YmcA from Kurthia belongs to the YheA/YmcA/DUF963 family, whose members regulate sporulation, competence and biofilm development.

Target sequence: MSHTKEEVLAKARQIAQMMEETEEVEFFKRAEKQIDANGKVSEIIAQMKALQKQAVNLQHFGKKQALAEVEAKIEALESTLYAMPIVEEFQVVQQEVNELLQMVSQTIVQRVDETTK

Starting design, a 74-residue minibinder: EKRRAPRKLAFMFFIAYKSGGDDDEDVKEYQIRRQMKKMKKEGGVSEEDAEAFVRPARLFALFMRFFRKRRRRR

Here is the predicted structure of the unmutated complex.
């Protein structure tokens, strides 16, 4: 059984090649550019990343009270993001791509099972 | 409300993907575990169902890694 990380990576590359020309992926890339161009979204994401790095460190050192305070700040930033219409629109597009990815992944696994000796 | 949880999970994976260099794997794992915990506590989602939501998002993150970062042979 050589079910390895290399086999997973090769399948991911194959899936990526199949999906690059789809309308779903093209639409996702446009939505990603809109998110990247939004300065308020980018600022909030940067703040969340800094807090998440702090949370990882606090969790590693077992500082539970300080961790809870940082996690509350992360939750507040998440709520702010989810209230933004541009983020809500992006989530819909992203879900469509995730559903496509799942369907393609299952199809590739089934073909391998049917054709492999 | 129940349909919102999968979309929020997918968005948080996307944020982790965009912030992720190789050094940020701990941050990605922290966020994944945090979102799974919220799904189980707030949504009543079983552990097996929570894992089923995470699996495609991990594959998506791996997929995007290939497009942004090319492997070099030497």
């Amino acid at each position: 059984m050589s079910h390895t990380k290399e086999e997973v990576l090769a399948k991911a590359r194959q899936i990526a090649q199949m999906m690059e020309e789809t309308e779903e992926v093209e639409f996702f890339k446009r939505a990603e550019k809109q998110i990247d161009a939004n300065g308020k979204v980018s600022e909030i994401i940067a703040q969340m990343k800094a807090l998440q790095k702090q949370a990882v460190n606090l969790q590693h050192f077992g500082k539970k009270q300080a961790l809870a305070e940082v996690e509350a700040k992360i939750e507040a930033l998440e709520s702010t993001l989810y209230a933004m219409p541009i983020v809500e629109e992006f989530q819909v597009v992203q879900q469509e791509v995730n559903e496509l990815l799942q369907m393609v992944s299952q199809t590739i696994v089934q073909r391998v099972d049917e054709t492999t000796k | 409300e129940k349909r919102r949880a999968p979309r929020k999970l997918a968005f948080m994976f996307f944020i982790a993907y965009k912030s992720g260099g190789d050094d940020d794997e701990d941050v990605k794992e922290y966020q994944i575990r945090r979102q799974m915990k919220k799904m189980k506590k707030e949504g009543g989602v079983s552990e097996e169902d929570a894992e089923a939501f995470v699996r495609p998002a991990r594959l998506f993150a791996l997929f995007m890694r290939f497009f942004r970062k090319r492997r070099r042979r030497r």

The site is helical. Target residues Phe28, Ile45, Phe90, Val97 and Leu101 offer nonpolar surface, bordered by polar side chains such as Glu32, Glu78 and Gln94. Three binder helices lie against it.

Structures and outcomes are computed, not measured, with every effect judged by how a predicted interface scores. Each mutant is made from the working design, initially the starting sequence, and replaces it only by scoring higher.

## Mutant 1

In p.Lys8Arg + p.Ala10Val + p.Phe14Gln + p.Gln35Tyr, the original residues touch, respectively, target Tyr82; Gln94; Phe28, Glu32 and Phe90; and Glu78. The mutant scores level with the working design. Gln14 retains only target Phe28, while Tyr35 hydrogen-bonds to target Glu78 and Tyr82, so gains may offset losses.

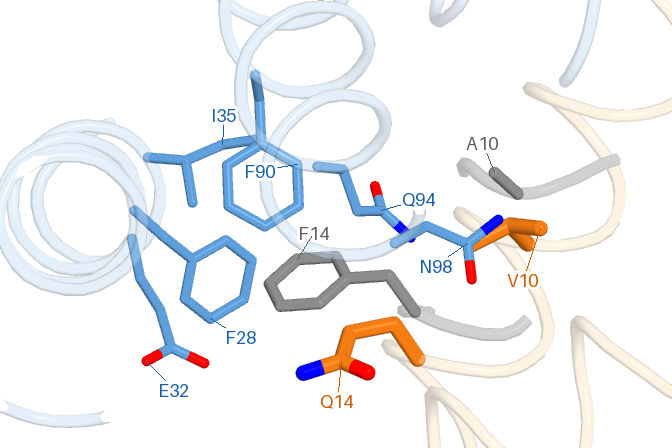
Binder p.Phe14Gln and p.Ala10Val near target Phe28, Phe90 and Gln94, with old side chains gray, new ones orange and target residues blue. In every panel, a dashed line is a polar contact in that particular model; some don't hold up in repeat predictions, and the text doesn't count them.

## Mutant 2

Next comes p.Phe14Leu + p.Tyr30Asn + p.Leu62Ile. Phe14 rests against the target's aromatic rings, and Leu62 grazes target Ala12. Tyr30 covers target Gln52, Ala55 and Val56 and hydrogen-bonds to Glu71. The mutant scores below the working design. No reliable pose emerges, so blaming the loss of two rings is only a guess.

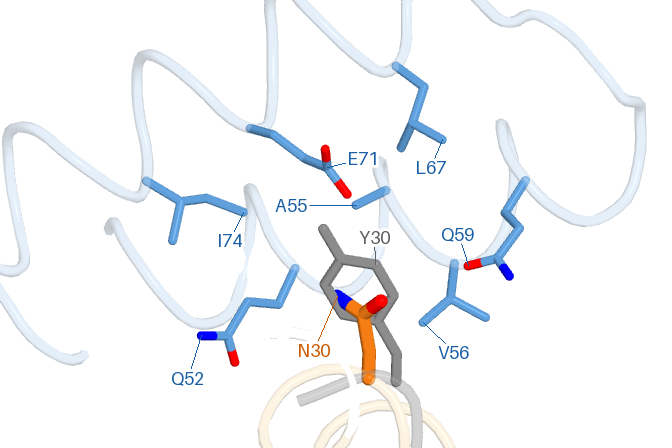
Binder p.Tyr30Asn near target Gln52, Val56 and Glu71.

## Mutant 3

The residues replaced in p.Arg7Lys + p.Met12Leu + p.Phe66Met + p.Phe67Leu contact, in order, target Gln95; Met48, Glu78 and Tyr82; Leu9, Ala12 and Arg13; and Ala16. Predicted binding is essentially unchanged. Leu12 and Met66 touch less of the target, but Leu67 reaches target Glu20, which also pairs with binder Arg70, perhaps compensating.

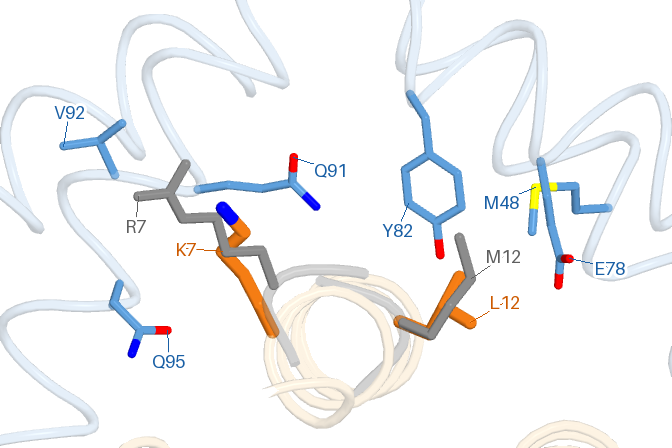
Binder p.Met12Leu and p.Arg7Lys near target Met48, Glu78 and Gln95.

## Mutant 4

In p.Ala10Lys + p.Phe14Lys + p.Phe60Ala, Ala10 starts beside target Gln94, Phe14 on target Phe28 and Phe90, and Phe60 on target Phe28, Val97 and Leu101. The combination is inferior by the score. Its pose is too uncertain to read, although stripping two rings from nonpolar surface is a plausible cost.

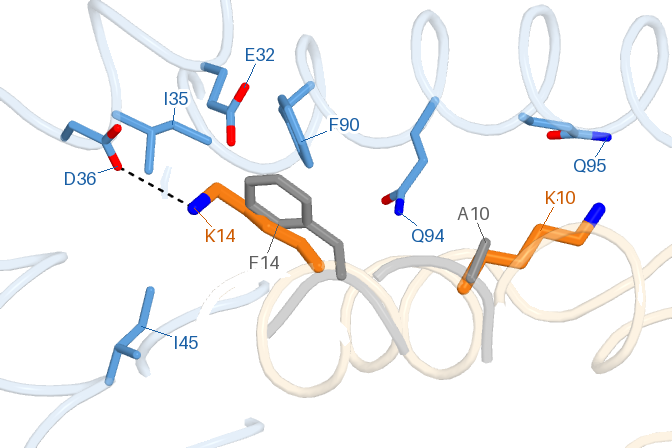
Binder p.Phe14Lys and p.Ala10Lys near target Glu32, Phe90 and Gln94.

## Mutant 5

The set p.Phe14Ala + p.Arg34Lys + p.Phe63Val alters Phe14 again, along with Arg34, salt-bridged to target Glu75 and Glu78, and Phe63, which lies on target Ile15 and Met19. It is predicted to weaken binding. The model cannot place this binder with confidence, so no contacts explain the result.

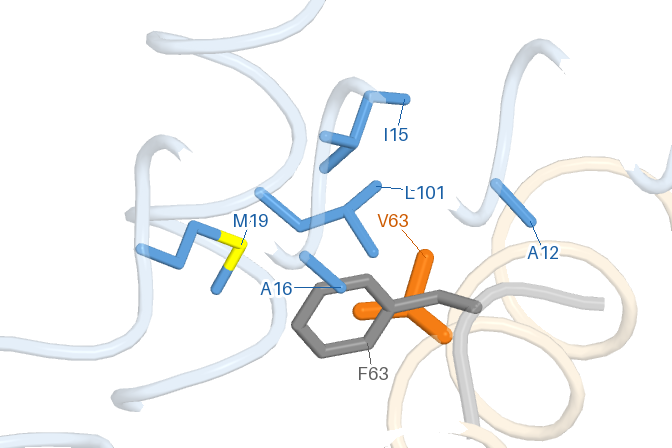
Binder p.Phe63Val near target Ile15 and Met19.

## Mutant 6

In p.Asp26Asn + p.Lys38Ile + p.Phe63Val + p.Phe66Tyr, Asp26 initially skims target Val56 and Lys38 pairs with target Glu78, while both phenylalanines face the target's first helix. The score hardly moves. Ile38 loses the salt bridge, and Val63 settles against target Ala12, Ile15 and Ala16. Since valine is tolerated here, p.Ala10-independent changes at position 14 or 34 are likelier causes of the drop in mutant 5.

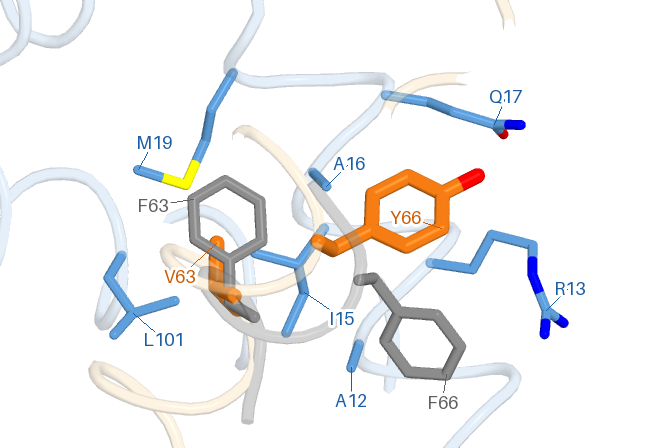
Binder p.Phe63Val and p.Phe66Tyr near target Ala12, Arg13 and Ile15.

## Mutant 7

The residues exchanged in p.Ala10Tyr + p.Ile15Phe + p.Leu62Met touch target Gln94, Ile45 and, faintly, Ala12, respectively. The mutant is equivalent by the score. Tyr10 adds a hydrogen bond to target Asn98, and Phe15 spreads onto target Ile35 and Phe90. Both positions seem to have room, but binder Met12 and Phe63 give up contacts, possibly cancelling any benefit.

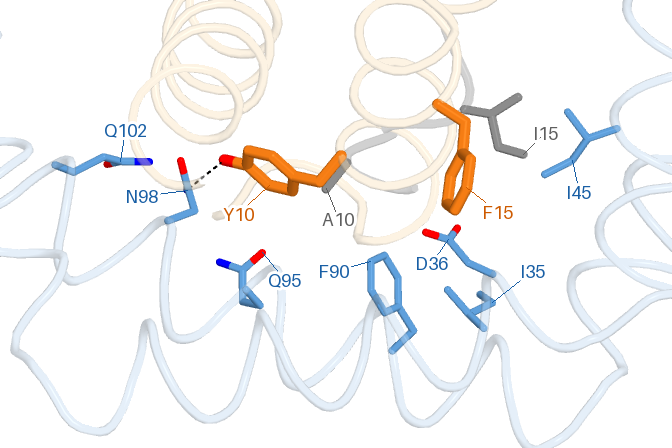
Binder p.Ala10Tyr and p.Ile15Phe near target Ile35, Phe90 and Asn98.

## Mutant 8

In p.Phe14Leu + p.Ile15Leu + p.Tyr17Phe, the first two residues sit on nonpolar surface that includes target Phe90 and Ile45, and Tyr17 brushes target Glu32. The mutant scores about the same as the working design. Leu14 keeps target Phe28 and Phe90, and Leu15 keeps target Ile45. Leucine apparently suffices at 14, which points toward p.Tyr30Asn as the likelier liability in mutant 2.

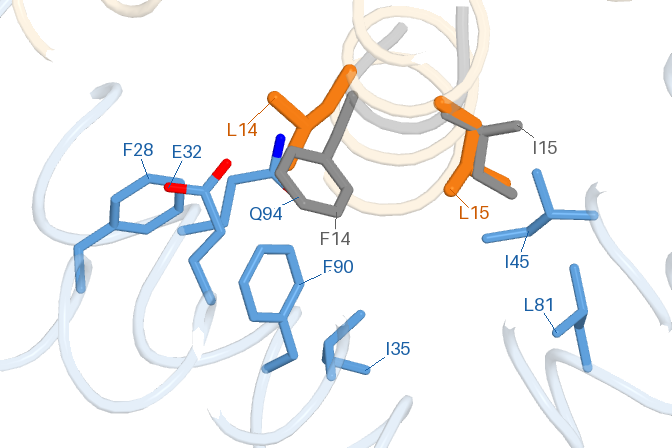
Binder p.Phe14Leu and p.Ile15Leu near target Phe28, Ile45 and Phe90.

## Mutant 9

Before p.Ala10Leu + p.Phe14Trp + p.Phe67Leu, Ala10 meets target Gln94, Phe14 meets target Phe28, Glu32 and Phe90, and Phe67 meets target Ala16. The mutant scores far above the starting sequence and becomes the working design.

Trp14 lies against target Ile35 and Phe90 and hydrogen-bonds to Glu32. An indole offers both a broad face and an NH donor, which probably suits this border between nonpolar and acidic surface. Leu10 reaches target Gln95 and Asn98, Leu67 meets target Glu20, Val25 and Phe28, and binder Arg4 gains a salt bridge to target Glu99. No single mutation can be credited, and p.Phe67Leu brought no net gain as part of mutant 3.

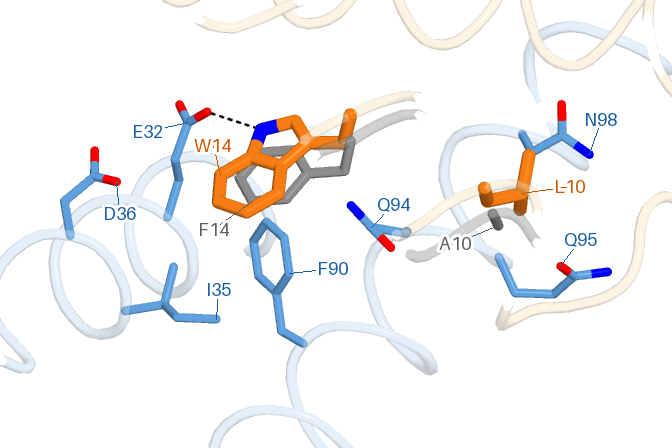
Binder p.Phe14Trp and p.Ala10Leu near target Glu32, Ile35, Phe90 and Asn98.

## Mutant 10

The set p.Arg7Val + p.Ile15Lys + p.Phe60Leu + p.Leu67Phe replaces residues now touching, in order, target Gln91, Val92 and Gln95; Ile45 and Met48; Gln94, Val97 and Asn98; and Glu20, Val25 and Phe28. Binding is predicted to weaken greatly. Val7 keeps only target Gln91, Leu60 touches only target Leu101, and Lys15 brings charge beside target Ile45. Poorer packing at several places probably adds up.

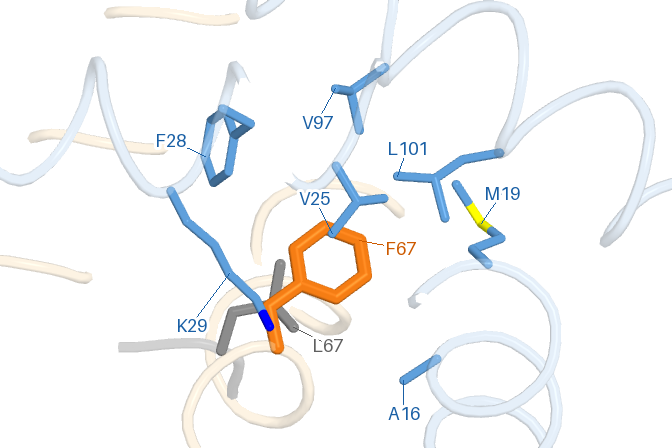
Binder p.Leu67Phe near target Ala16, Val25 and Phe28.

## Mutant 11

In p.Arg7Lys + p.Met12Leu + p.Tyr30Ala + p.Phe60Tyr, the outgoing residues have contacts that include target Gln95, Met48, Glu71 and Val97, respectively. The mutant is far inferior by the score. Ala30 scarcely reaches target Val56 and loses the hydrogen bond to Glu71, while Tyr60 bonds to target Gln94 but leaves Val97. Mutant 3 tolerated the first two mutations in the starting background, so suspicion falls on positions 30 and 60.

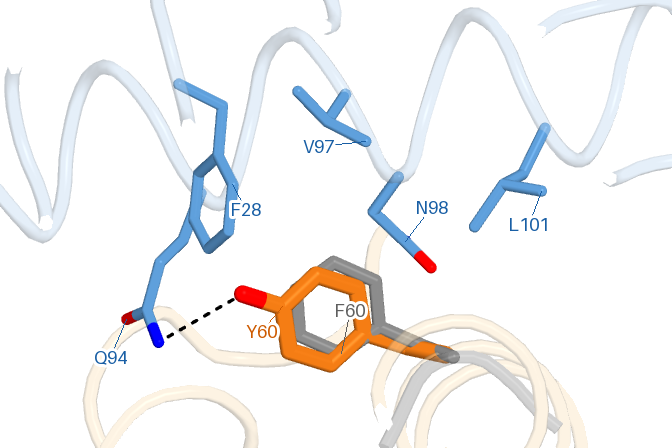
Binder p.Phe60Tyr near target Phe28, Gln94 and Val97.

## Mutant 12

In p.Lys8Arg + p.Met12Leu + p.Ala16Val + p.Ser19Asp, Lys8 begins on target Tyr82 and Met12 on target Met48, Glu78 and Tyr82. Ala16 has no stable contact, and Ser19 grazes target Lys49. The combination is predicted to strengthen binding and is carried forward as the working design.

The new side chains explain little: Arg8 stays on target Tyr82, Leu12 keeps only target Glu78, and Val16 and Asp19 make marginal contact. However, binder Leu10 and Phe11 now press against target Gln94, and binder Ile15 gains a backbone hydrogen bond to target Lys49. The first binder helix may simply seat better.

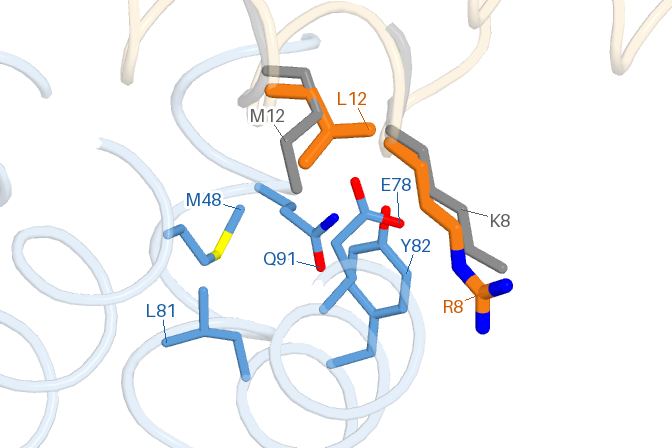
Binder p.Met12Leu and p.Lys8Arg near target Met48, Glu78 and Tyr82.

## Mutant 13

The set p.Trp14Tyr + p.Asp26Phe + p.Phe63Trp changes the indole bonded to target Glu32, an aspartate on target Val56, and a ring on target Met19 and Leu101. It scores far below the working design. Tyr14 keeps target Ile35 and Phe90 but bonds to Asp36 instead, and Trp63 loses target Met19. The indole's particular geometry may matter, though the other mutations could share the blame.

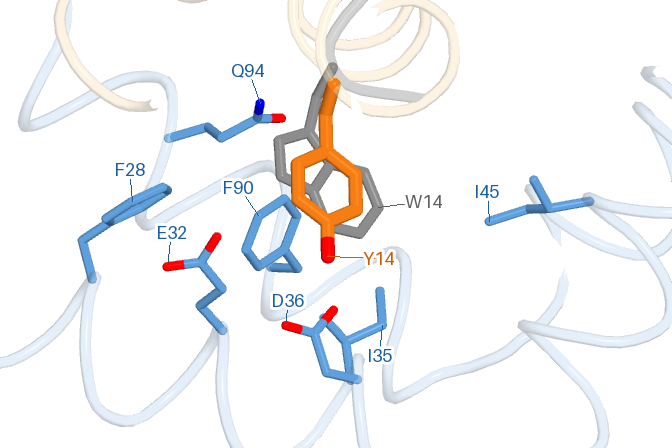
Binder p.Trp14Tyr near target Glu32, Asp36 and Phe90.

## Mutant 14

In p.Arg7Leu + p.Asp24Thr + p.Leu67Phe, Arg7 starts along target Gln91 and Gln95, Asp24 just reaches target Lys53, and Leu67 rests on target Glu20 and Val25. A large loss of binding is predicted. Leu7 and Phe67 still contact the target, but binder Arg68 loses its salt bridge to target Asp36. The cause is unclear, although mutant 10 also combined a nonpolar residue at 7 with phenylalanine at 67.

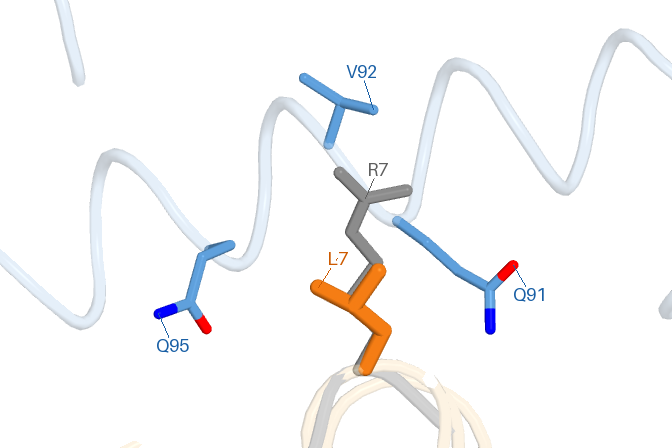
Binder p.Arg7Leu near target Gln91, Val92 and Gln95.

## Mutant 15

The residues replaced in p.Arg8Ile + p.Val27Thr + p.Met64Val lie on target Tyr82; Gln52 and Lys53; and Phe28 and Val97, respectively. The mutant scores below the working design. Ile8 keeps its partner, but Thr27 loses target Lys53 and Val64 loses target Val97. Valine's shorter reach may contribute, and new polar contacts elsewhere evidently do not compensate.

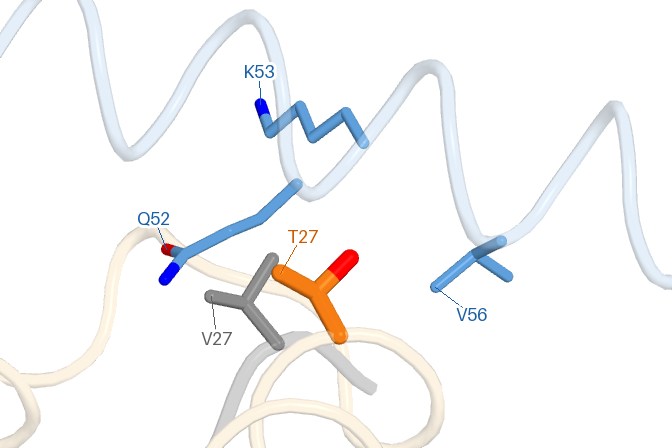
Binder p.Val27Thr near target Gln52, Lys53 and Val56.

## Mutant 16

In p.Phe11Ser + p.Ile15Leu + p.Arg34His, Phe11 begins among target Leu81, Val87, Phe90, Gln91 and Gln94. Ile15 touches target Ile45, and Arg34 pairs with target Glu75 and Glu78. By the score, the mutant is greatly inferior. Ser11 hydrogen-bonds to target Gln94 but vacates the nonpolar pocket, and His34 forms neither salt bridge. These losses are the likely causes, since mutant 8 tolerated Leu15.

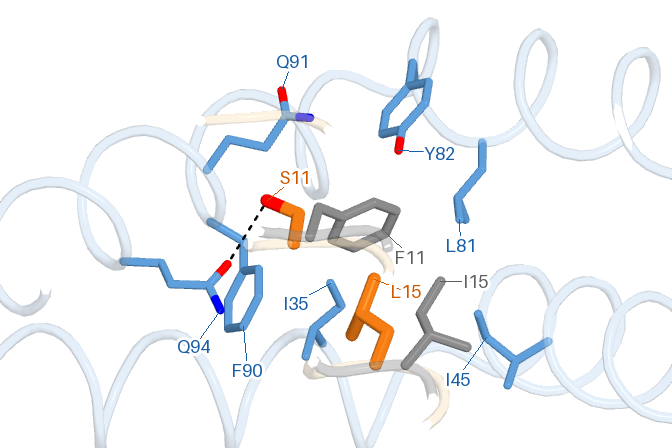
Binder p.Phe11Ser and p.Ile15Leu near target Ile45, Leu81, Val87 and Phe90.

## The resulting design

The best design is mutant 12, which scores far above the start and has a confidently predicted interface. It carries p.Lys8Arg + p.Ala10Leu + p.Met12Leu + p.Phe14Trp + p.Ala16Val + p.Ser19Asp + p.Phe67Leu.

Final sequence: EKRRAPRRLLFLFWIVYKDGGDDDEDVKEYQIRRQMKKMKKEGGVSEEDAEAFVRPARLFALFMRFLRKRRRRR

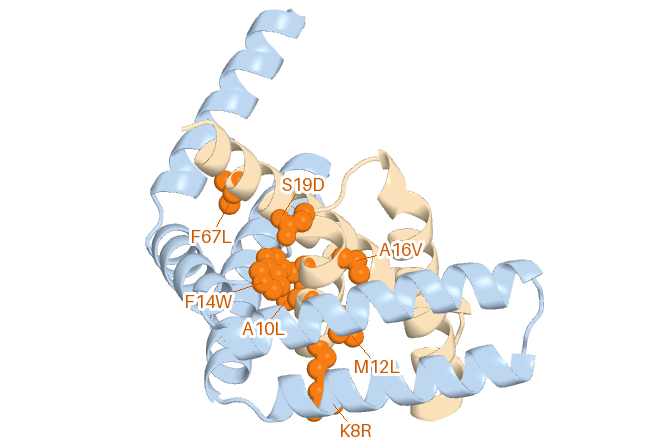
The final complex, with the target pale blue, the binder pale orange and side chains that differ from the start as orange spheres.

## What the target asks of a binder

Because mutations came in groups, individual preferences remain inferences. The predictions favor a nonpolar core around target Phe90, with phenylalanine at binder position 11, tryptophan at 14 to reach target Glu32 as well, and a hydrophobic residue at 15. Leucines at binder positions 10 and 67 accompany the largest gain. Binder Phe60 and Met64 cover target Val97, and binder Tyr30 spans target Val56 and Glu71.

At the edges, the predictions favor arginine at binder position 34, facing target Glu75 and Glu78, and a long, basic side chain at 7, along target Gln91 and Gln95. They disfavor small residues at binder positions 11, 30 and 60, lysine at 14 or 15, and a return to phenylalanine at 67 once Trp14 is present. An added hydrogen bond is not expected to repay the loss of well-fitted nonpolar packing.